Student: The target is the AtuA-like ferredoxin-fold domain-containing protein, possibly one domain of it.
Target sequence: MSLPRPTPPRALRDLAHARSGDKGNRANVGVLAFDAEGYELLRAHLTPEALASFLKPLGIGEVRRYDLPHLHGFNFVIESGLSGGAGGSLRLDTQGKALAETVLNLPWPPPESARFKS
Starting nanobody, like the target numbered sequentially from its first residue: QVQLQESGGGLVQAGGSLRLSCAASGNLSNVIFRGWYRQAPGKEREFVAGIHLGIRTRYADSVKGRFTISRDNAKNTVYLQMNSLKPEDTAVYYCAVYRLDGDSPRGISDYWGQGTQVTVSS

The two are predicted to dock like this:
Amino acid sequence: MSLPRPTPPRALRDLAHARSGDKGNRANVGVLAFDAEGYELLRAHLTPEALASFLKPLGIGEVRRYDLPHLHGFNFVIESGLSGGAGGSLRLDTQGKALAETVLNLPWPPPESARFKS
Amino acid sequence: QVQLQESGGGLVQAGGSLRLSCAASGNLSNVIFRGWYRQAPGKEREFVAGIHLGIRTRYADSVKGRFTISRDNAKNTVYLQMNSLKPEDTAVYYCAVYRLDGDSPRGISDYWGQGTQVTVSS
């Protein structure tokens, strides 16, 4: 009980790797946990709503999560939002290649009311 | 599209070694997983070993310390070195690739080889 303890995760990057890709107005972010325990934490807490709230300043719209339990991971499909215009679409496409790094900065645990922060 | 070709299977005595290879061709952009699964007769296909995002290796508990996954990026090939083989390792071994795929409804596509038989005799 009084023994030293693992450093608690502070951000998603402490639990997982990620890679992103994009096509048109949608992006994909594959998130793969380091181990089974990390996967269970992600399954419980890395919700589409938490991710959508975190990414809202980028002008994203809908986020959907597809579970890949045999990989200890998920793919998030992220649609461009109503920010519209070539600028909005180009930003998502450009940030789609860098989007994984942004996602890995998600605070851990995600805020309980992340979808209400805006 | 991704095509996968396994090689290196065969018959080996318990305690022996084999090295499986999986050469990949086609569209290898945005690969998030390369690895191996196996299926023994009458059993479900099970995970053996994998490379996540090209950087983190993961192994099933039953093979840790005996099997090593590696890759040669110049050849687009992933290897499974299997040491200290046991009769329980007898199975068809499949290599698999998962990639992000914006044309897929789930945003991801998986590709599988034909499988290579590994038989470990006692």
The structures here are modelled, and "better" or "worse" reflects a computed interface score, not a measured affinity. The first candidate changes histidine 52 to lysine in CDR2 and glycine 102 to leucine in CDR3. What do the old residues touch, and how does the pair fare?

Tutor: In the parent sequence, His52 packs against the target's Leu32 and Leu71, while Gly102 offers only a backbone hydrogen bond to the target's Arg26. The candidate is predicted to bind better, so both substitutions carry forward. Lys52 still packs on Leu32, and its side chain now hydrogen-bonds to the backbone of the target's Ala33 and Leu71. Leu102 keeps the bond to Arg26 and lies against Asp22, Lys23, Arg26, Ala27 and Asn28. Binder Gly107 also gains a backbone hydrogen bond to Asn28. A likely reason is that leucine supplies a greasy side chain where glycine has none, though the two substitutions cannot be separated.

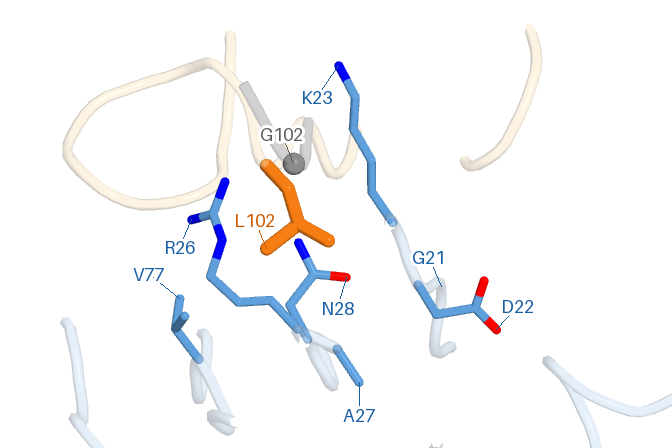
Glycine 102 to leucine, with the old side chain in gray, the new one in orange and the target's residues, including Asp22, Lys23, Arg26, Ala27 and Asn28, in blue. The close-ups each come from a single predicted structure, whose polar contacts are dashed; the description keeps to bonds found in a majority of the models.

Student: Suppose leucine 102 goes back to glycine while its neighbour, aspartate 103, becomes threonine. Asp103 packs on the target's Lys23 and forms a salt bridge with it. Does the candidate hold up?

Tutor: It scores far below the parent sequence, which stays in place. The model does not settle on a reliable placement for either new residue, so there are no new contacts to read. Threonine carries no charge and cannot form a salt bridge with Lys23, which probably contributes. Losing the leucine side chain may matter as well, and the pair does not tell us how to divide the blame.

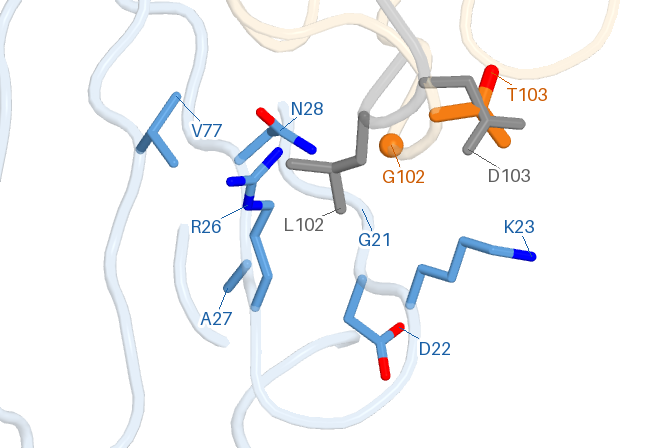
Leucine 102 to glycine and aspartate 103 to threonine, near the target's Asp22, Lys23, Arg26, Ala27 and Asn28.

Student: What if Leu102 stays, aspartate 103 still becomes threonine, and proline 105 in the same loop becomes leucine? Pro105 makes only marginal contact with the target's Tyr66.

Tutor: The modelled interaction gets much weaker, and the parent sequence is unchanged. Neither new side chain has a dependable position. The missing negative charge opposite Lys23 is again a plausible cause, now with Leu102 intact, but the proline substitution could also be disturbing the loop.

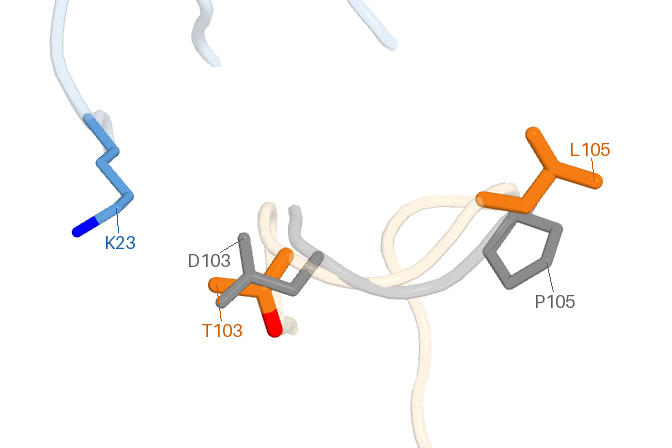
Aspartate 103 to threonine and proline 105 to leucine, near the target's Lys23.

Student: Another CDR3 candidate takes proline 105 to valine and isoleucine 108 to tyrosine. What does Ile108 do beforehand?

Tutor: Ile108 packs on the target's Leu68, a greasy partner for a greasy side chain, while Pro105 just grazes Tyr66. With both replaced, the candidate is predicted to bind far worse and is dropped. Its contacts cannot be read with any confidence. Tyrosine is bulkier than isoleucine and carries a polar hydroxyl, so it may suit the spot by Leu68 poorly, but valine 105 is not cleared.

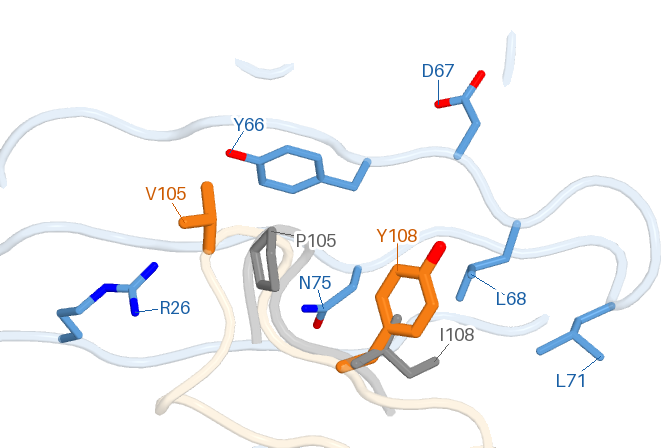
Proline 105 to valine and isoleucine 108 to tyrosine, near the target's Tyr66, Leu68 and Asn75.

Student: Now three at once: leucine 53 to tyrosine in CDR2, with leucine 102 to threonine and arginine 106 to methionine in CDR3. Leu53 packs on the target's His17, Ala18 and Arg19, and Leu102 covers the stretch from Asp22 to Asn28. What about Arg106?

Tutor: Arg106 packs on the target's Tyr66. Its side chain hydrogen-bonds to the backbone of Asp67, and its own backbone bonds to Asn75. The triple substitution is predicted to destabilize the complex severely, so none of it is kept. No new contact is modelled reliably. Methionine has neither arginine's charge nor its hydrogen-bonding groups, which is one possible cause among three changes.

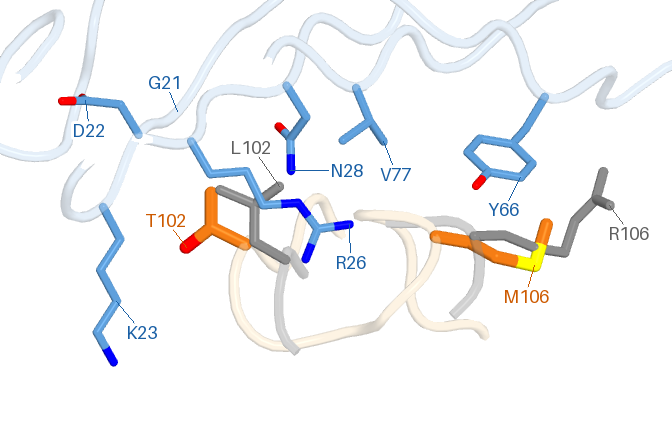
Leucine 102 to threonine and arginine 106 to methionine, near the target's Asp22, Lys23, Arg26, Asn28 and Tyr66.

Student: Let me move to CDR1 and CDR2: isoleucine 32 to glycine, arginine 56 to lysine and arginine 58 to lysine. The lysines at least preserve the positive charges.

Tutor: Beforehand, Ile32 packs on the target's Arg19. Arg56 hydrogen-bonds to His17 and packs on Phe34. Arg58 packs on His72 and reaches the backbone of His70 with a side-chain hydrogen bond. The candidate scores far below the parent sequence, which remains the reference. The new residues are not placed reliably. Since charge is preserved at 56 and 58, its loss cannot be the explanation; glycine's missing side chain at 32 may be part of it, but the lysines could contribute too.

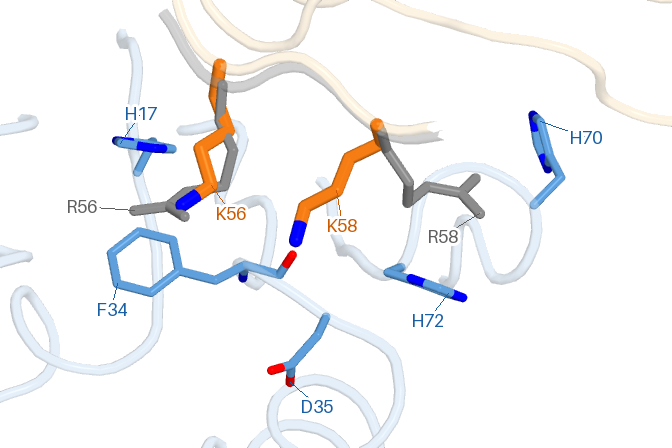
Arginine 56 to lysine and arginine 58 to lysine, with the variant laid onto the earlier design's pose, near the target's His17, Phe34, His70 and His72.

Student: If a larger side chain helps at 102, perhaps an even larger one would do. Take leucine 102 to tyrosine, together with isoleucine 108 to leucine. The old residues cover Asp22 to Asn28 and Leu68 on the target.

Tutor: That pair is predicted to bind far worse, and the parent sequence stands. The model gives no trustworthy contacts for Tyr102 or Leu108. Tyrosine's size and hydroxyl may not suit a place where leucine packs well. The change at 108 is subtle, one greasy residue for another, but it cannot be ruled out as a contributor.

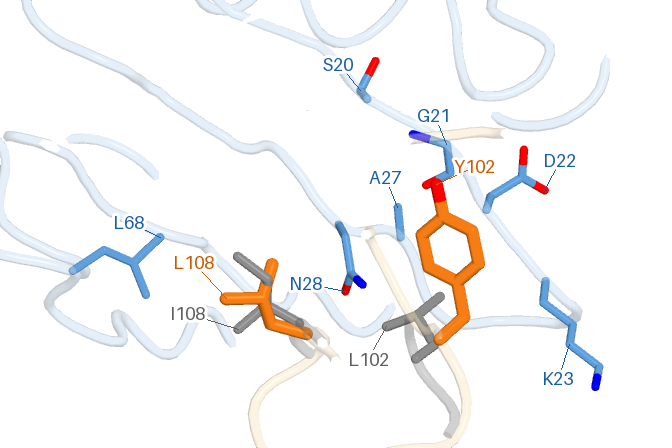
Leucine 102 to tyrosine and isoleucine 108 to leucine, near the target's Asp22, Lys23, Ala27, Asn28 and Leu68.

Student: Next, arginine 106 to tyrosine and glycine 107 to alanine. Arg106 touches Tyr66, the backbone of Asp67, and Asn75. Does Gly107 contribute anything without a side chain?

Tutor: It does, through its backbone, which hydrogen-bonds to the target's Asn28 and Asn75. With both residues replaced, the modelled interaction gets much weaker, and neither substitution is adopted. The new arrangement is too uncertain to describe. Tyrosine lacks arginine's positive charge, a possible reason for the drop, though alanine's added bulk beside those backbone bonds is another candidate.

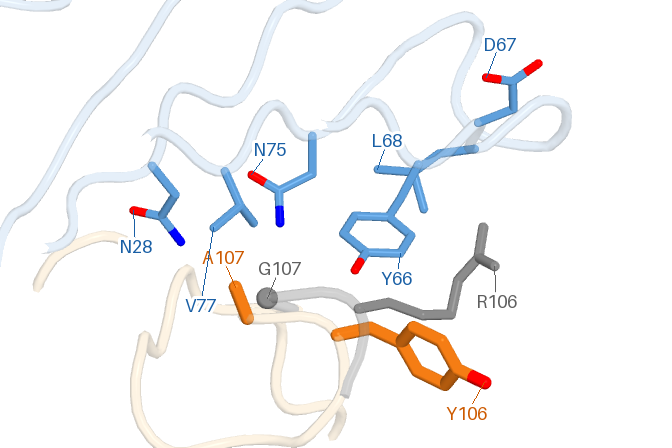
Arginine 106 to tyrosine and glycine 107 to alanine, near the target's Asn28, Tyr66, Asp67 and Asn75.

Student: Consider tyrosine 98 to leucine with leucine 102 to aspartate. In the parent sequence Tyr98 packs on the target's His70 and Leu71 and hydrogen-bonds to His70. Could an aspartate at 102 attract Lys23 and Arg26?

Tutor: Opposite charges make that a fair guess, yet the candidate scores far below the parent sequence and is set aside. No such attraction can be read from the model, which leaves both residues poorly defined. Aspartate gives up leucine's greasy surface, and leucine 98 gives up an aromatic ring and a hydroxyl. Either loss could be responsible.

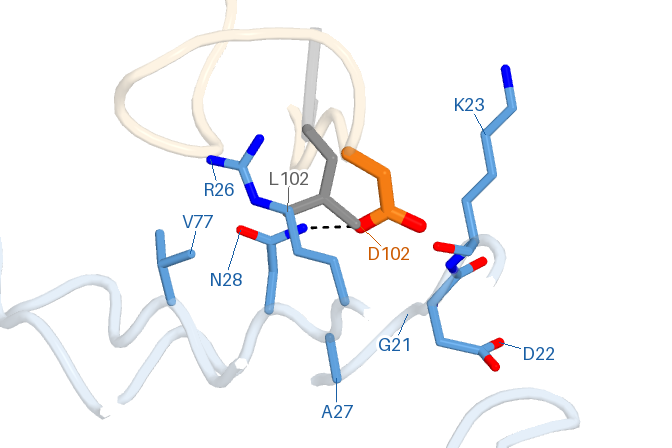
Leucine 102 to aspartate, near the target's Asp22, Lys23, Arg26, Ala27 and Asn28.

Student: Here is a milder-looking pair: isoleucine 32 to valine in CDR1 and arginine 56 to tyrosine in CDR2. Ile32 packs on the target's Arg19; Arg56 hydrogen-bonds to His17 and packs on Phe34.

Tutor: This one is predicted to bind worse, a plain loss rather than a collapse, and the parent sequence is retained. The contacts are readable here. Val32 still packs on Arg19. Tyr56 packs on His17 but gives up the hydrogen bond to it and the packing on Phe34. Nearby, binder Arg58 loses its hydrogen bond to the backbone of His70. Those lost contacts plausibly account for the drop, with valine's smaller size a possible further cost.

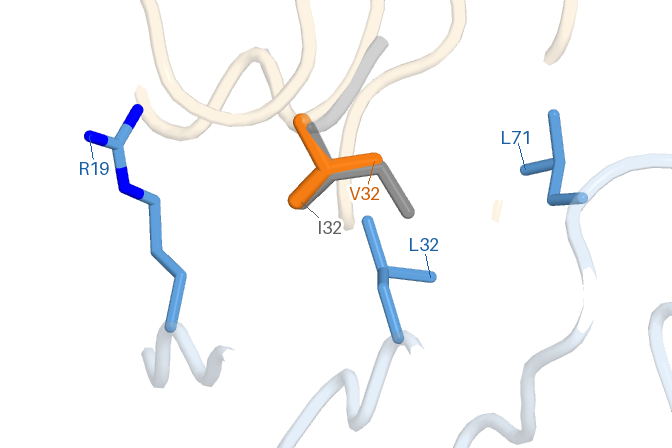
Isoleucine 32 to valine, near the target's Arg19, Leu32 and Leu71.

Student: What about lysine 52 to valine and leucine 102 to serine? Lys52 packs on the target's Leu32 and bonds to the backbone of Ala33 and Leu71, while Leu102 packs along Asp22 to Asn28.

Tutor: The pair is predicted to destabilize the complex by a wide margin, so lysine and leucine stay. Nothing dependable can be said about the new contacts. Valine's side chain cannot form hydrogen bonds, so those made by Lys52 have no replacement. Serine is also small and polar where leucine was greasy, and the two effects are tangled together.

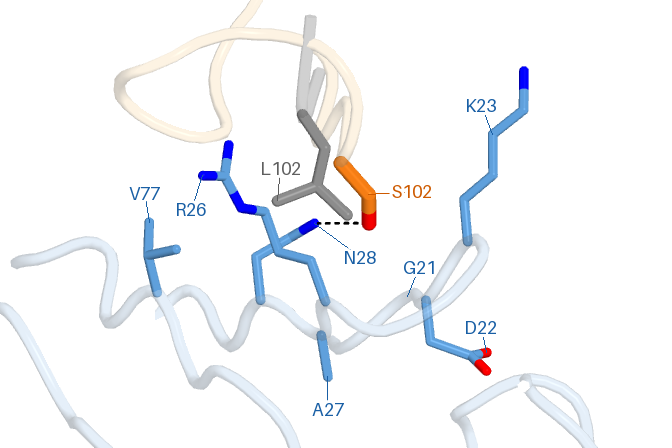
Leucine 102 to serine in the candidate that also changes lysine 52, near the target's Asp22, Lys23, Arg26, Ala27 and Asn28.

Student: Keep Lys52, then, and combine leucine 102 to serine with arginine 34 to methionine in CDR1. Does Arg34 touch the target at all?

Tutor: Not in any steady way. Even so, the candidate is predicted to bind far worse than the parent sequence, which is kept. The model does not fix the new side chains. With no contact to lose at 34, the smaller, polar serine at 102 is the more natural suspect, but methionine 34 could still act indirectly through the binder's own fold.

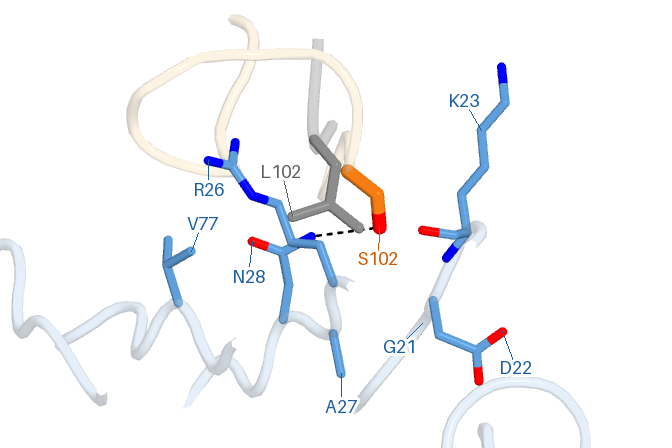
Leucine 102 to serine in the candidate that also changes arginine 34, near the target's Asp22, Lys23, Arg26, Ala27 and Asn28.

Student: A candidate that leaves 102 alone: arginine 56 to phenylalanine, aspartate 101 to serine, and isoleucine 108 to leucine. Arg56 contacts His17 and Phe34, Asp101 only brushes Asn28, and Ile108 packs on Leu68.

Tutor: It falls far short of the parent sequence in the predictions, and all three substitutions are discarded. Their modelled positions are unreliable. Phenylalanine's side chain cannot hydrogen-bond to His17 as arginine's does, which may explain part of the loss. How much comes from 101 or 108 remains open.

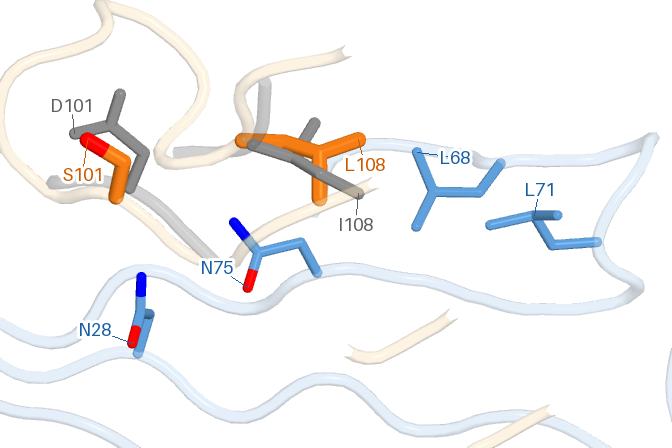
Aspartate 101 to serine and isoleucine 108 to leucine, near the target's Asn28, Leu68, Leu71 and Asn75.

Student: And valine 31 to threonine, lysine 52 to valine and leucine 102 to serine together? Val31 sits in CDR1 and makes a backbone hydrogen bond to the target's Arg19. The other two hold their usual places, by Leu32, Ala33 and Leu71, and along Asp22 to Asn28.

Tutor: The modelled interaction again gets much weaker, leaving the parent sequence as it was. No new contacts are clear enough to report. Because Val31 bonds through its backbone, threonine could in principle make the same bond. The loss of greasy surface at 102 is a likelier contributor, alongside the missing lysine at 52.

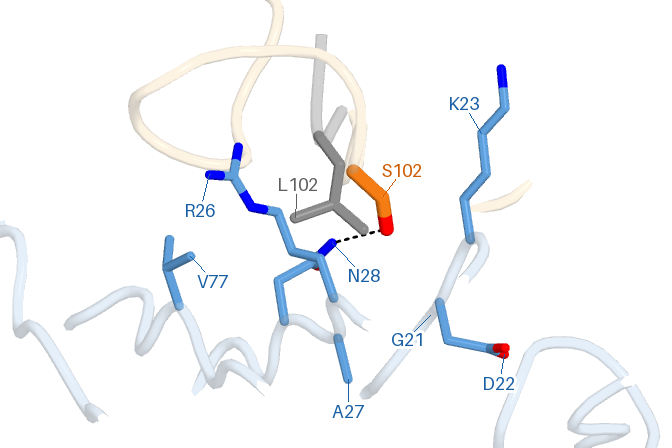
Leucine 102 to serine in the candidate that also changes valine 31 and lysine 52, near the target's Asp22, Lys23, Arg26, Ala27 and Asn28.

Student: Try charge at 32: isoleucine 32 to glutamate, facing the target's Arg19, plus leucine 102 to asparagine, beside Asp22 to Asn28.

Tutor: A glutamate near an arginine sounds promising, but the candidate is predicted to bind far worse and goes no further. No salt bridge to Arg19 can be read from the uncertain model. Both substitutions replace a greasy side chain with a polar one, which probably costs packing. Which of them costs more is unknown.

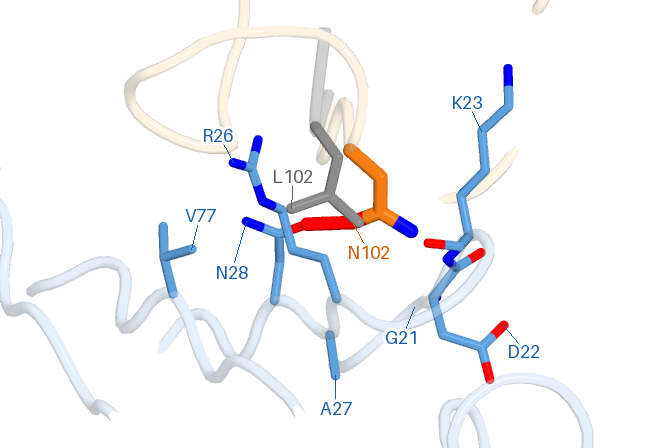
Leucine 102 to asparagine, near the target's Asp22, Lys23, Arg26, Ala27 and Asn28.

Student: Now arginine 106 to lysine, with aspartate 110 to glutamate. Arg106 has its packing on Tyr66, its side-chain bond to the backbone of Asp67 and its backbone bond to Asn75. Asp110, late in CDR3, has no steady target contact.

Tutor: The candidate scores above the parent sequence and replaces it, so Lys106 and Glu110 are carried forward. Lys106 keeps the packing on Tyr66 and the backbone bond to Asn75 but drops the bond to Asp67. Glu110 still has no steady contact. Lysine preserves the length and positive charge of arginine, which may be why the position tolerates it. The contacts do not explain why the score actually rises.

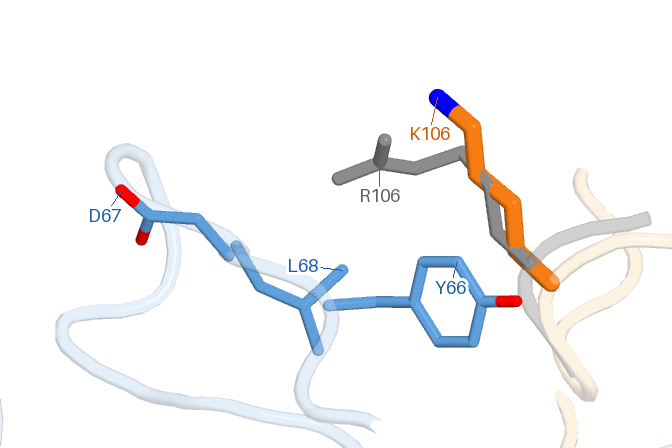
Arginine 106 to lysine, near the target's Tyr66, Asp67 and Leu68.

Student: From that new parent sequence, take isoleucine 55 to proline in CDR2, with tyrosine 98 to phenylalanine and serine 104 to asparagine in CDR3. Ile55 packs on the target's His17, Tyr98 on Leu71, and Ser104 touches nothing steadily.

Tutor: The trio is predicted to stabilize the complex, and it becomes the parent sequence. Phe98 still packs on Leu71, Pro55 hardly reaches His17, and Asn104 comes only marginally near Arg26. Elsewhere on the binder, Ile32 now packs on Leu71, framework Tyr37 hydrogen-bonds to His70, and Arg58 hydrogen-bonds to His72, while Asp103 loses its packing on Lys23. Phenylalanine retains the aromatic ring, a sensible reason for Leu71 to accept it. The gain itself cannot be assigned to any one of the three.

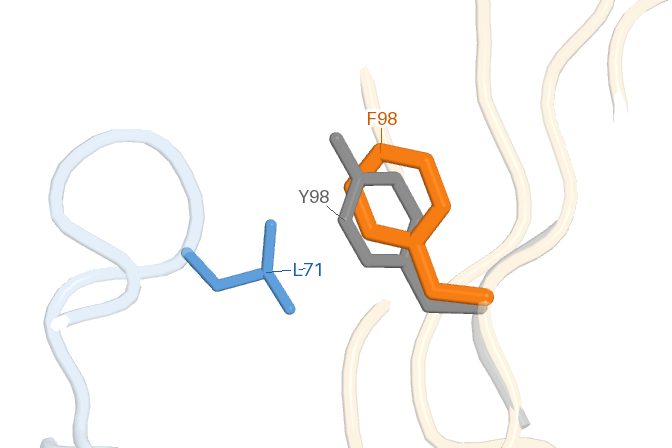
Tyrosine 98 to phenylalanine, near the target's Leu71.

Student: Would more greasy surface help? Phenylalanine 33 to tryptophan in CDR1 and lysine 52 to methionine in CDR2. Phe33 packs on the target's Leu71, as does Lys52, which also bonds to the backbone of Ala33 and Leu71.

Tutor: The candidate is predicted to bind worse, so Phe33 and Lys52 remain. Trp33 packs on Leu32 and Leu71, and Met52 on His17, Leu32 and Phe34. Binder Leu102 also gains Val77, and Ile32 exchanges Leu71 for Leu32. Against that, Tyr37 loses its bond to His70, and Leu53 its packing on Leu32. Methionine cannot replace lysine's hydrogen bonds to the target backbone, so the added packing apparently does not compensate.

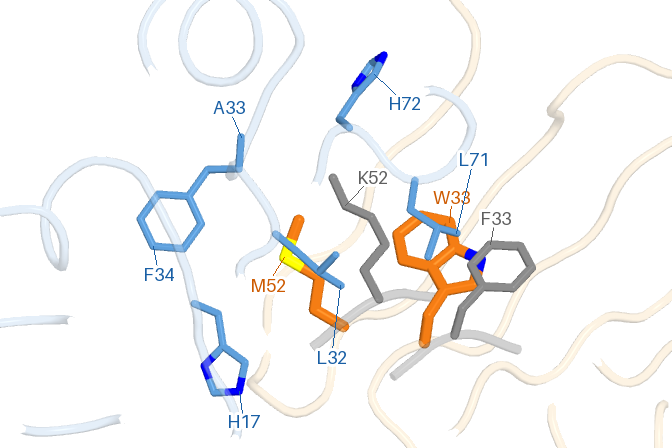
Phenylalanine 33 to tryptophan and lysine 52 to methionine, near the target's His17, Leu32, Ala33, Phe34 and Leu71.

Student: One more greasy exchange: leucine 53 to isoleucine and leucine 100 to phenylalanine. Leu53 packs on the target's His17, Ala18, Arg19 and Leu32; Leu100 packs on Arg19, Ser20 and Asn28.

Tutor: The pair scores far below the parent sequence and is rejected. Ile53 keeps Arg19 and Leu32 but loses His17 and Ala18. Phe100 keeps Arg19 and Asn28, trading Ser20 for Gly30 and Asn75. Binder Ile32 loses its packing on Arg19, and Gly107 its backbone bond to Asn28. Both new residues are greasy, so side-chain shape is the likelier problem, though the pair does not show which one matters more.

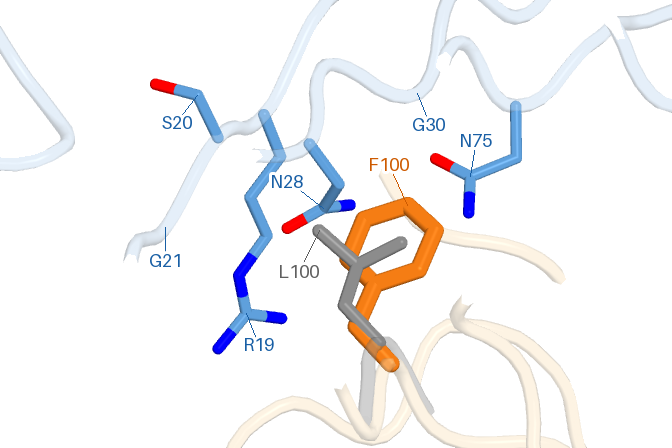
Leucine 100 to phenylalanine, near the target's Arg19, Ser20, Asn28, Gly30 and Asn75.

Student: Which sequence comes out on top overall?

Tutor: The parent sequence that already carries Pro55, Phe98 and Asn104, along with Lys52, Leu102, Lys106 and Glu110. It is predicted to bind far better than the starting nanobody, with moderate confidence in the modelled interface.
Best design: QVQLQESGGGLVQAGGSLRLSCAASGNLSNVIFRGWYRQAPGKEREFVAGIKLGPRTRYADSVKGRFTISRDNAKNTVYLQMNSLKPEDTAVYYCAVFRLDLDNPKGISEYWGQGTQVTVSS

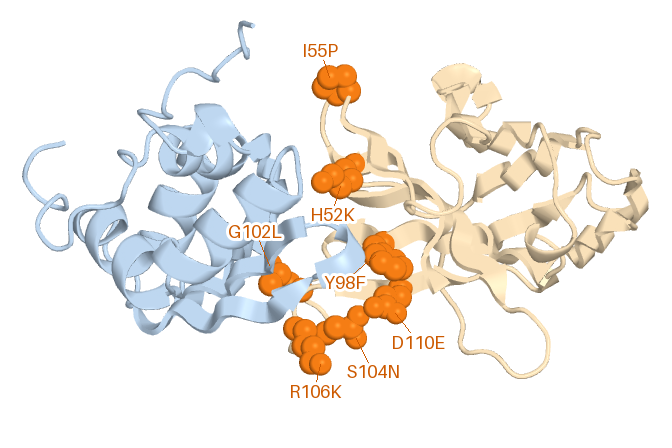
The whole final complex, with the target in pale blue, the binder in pale orange and the side chains that differ from the start shown as orange spheres.

Student: What, then, does this target want from a binder?

Tutor: The predictions favor a greasy, medium-sized side chain at 102, where leucine lies along the target from Asp22 to Asn28. Glycine, serine, threonine, asparagine, aspartate and tyrosine there all accompany large losses, though always with another substitution alongside.

Charge matters close by. Position 103 favors an acid to pair with the target's Lys23; both candidates with threonine there fall sharply. Position 106 favors a long, positively charged side chain beside Tyr66: lysine appears in a gain, methionine and tyrosine in losses. At 52, lysine can pack and also bond to the backbone of Ala33 and Leu71, and valine and methionine appear only in weaker candidates.

Position 98 favors an aromatic ring against Leu71. Leucine suits 53 and 100, and isoleucine suits 32 and 108, where even conservative exchanges turn up in losing combinations. Arginine is the safer choice at 56 and 58, near His17, Phe34, His70 and His72. Val31 and Gly107 contribute through backbone hydrogen bonds, so their loop shape deserves protection.

The things to avoid are polar or very small residues at the greasy contacts, loss of charge at 103 or 106, and added bulk that displaces established contacts. Most of these substitutions came in groups, so each lesson is a lead to test singly, and whether any of these designs truly binds is still unknown.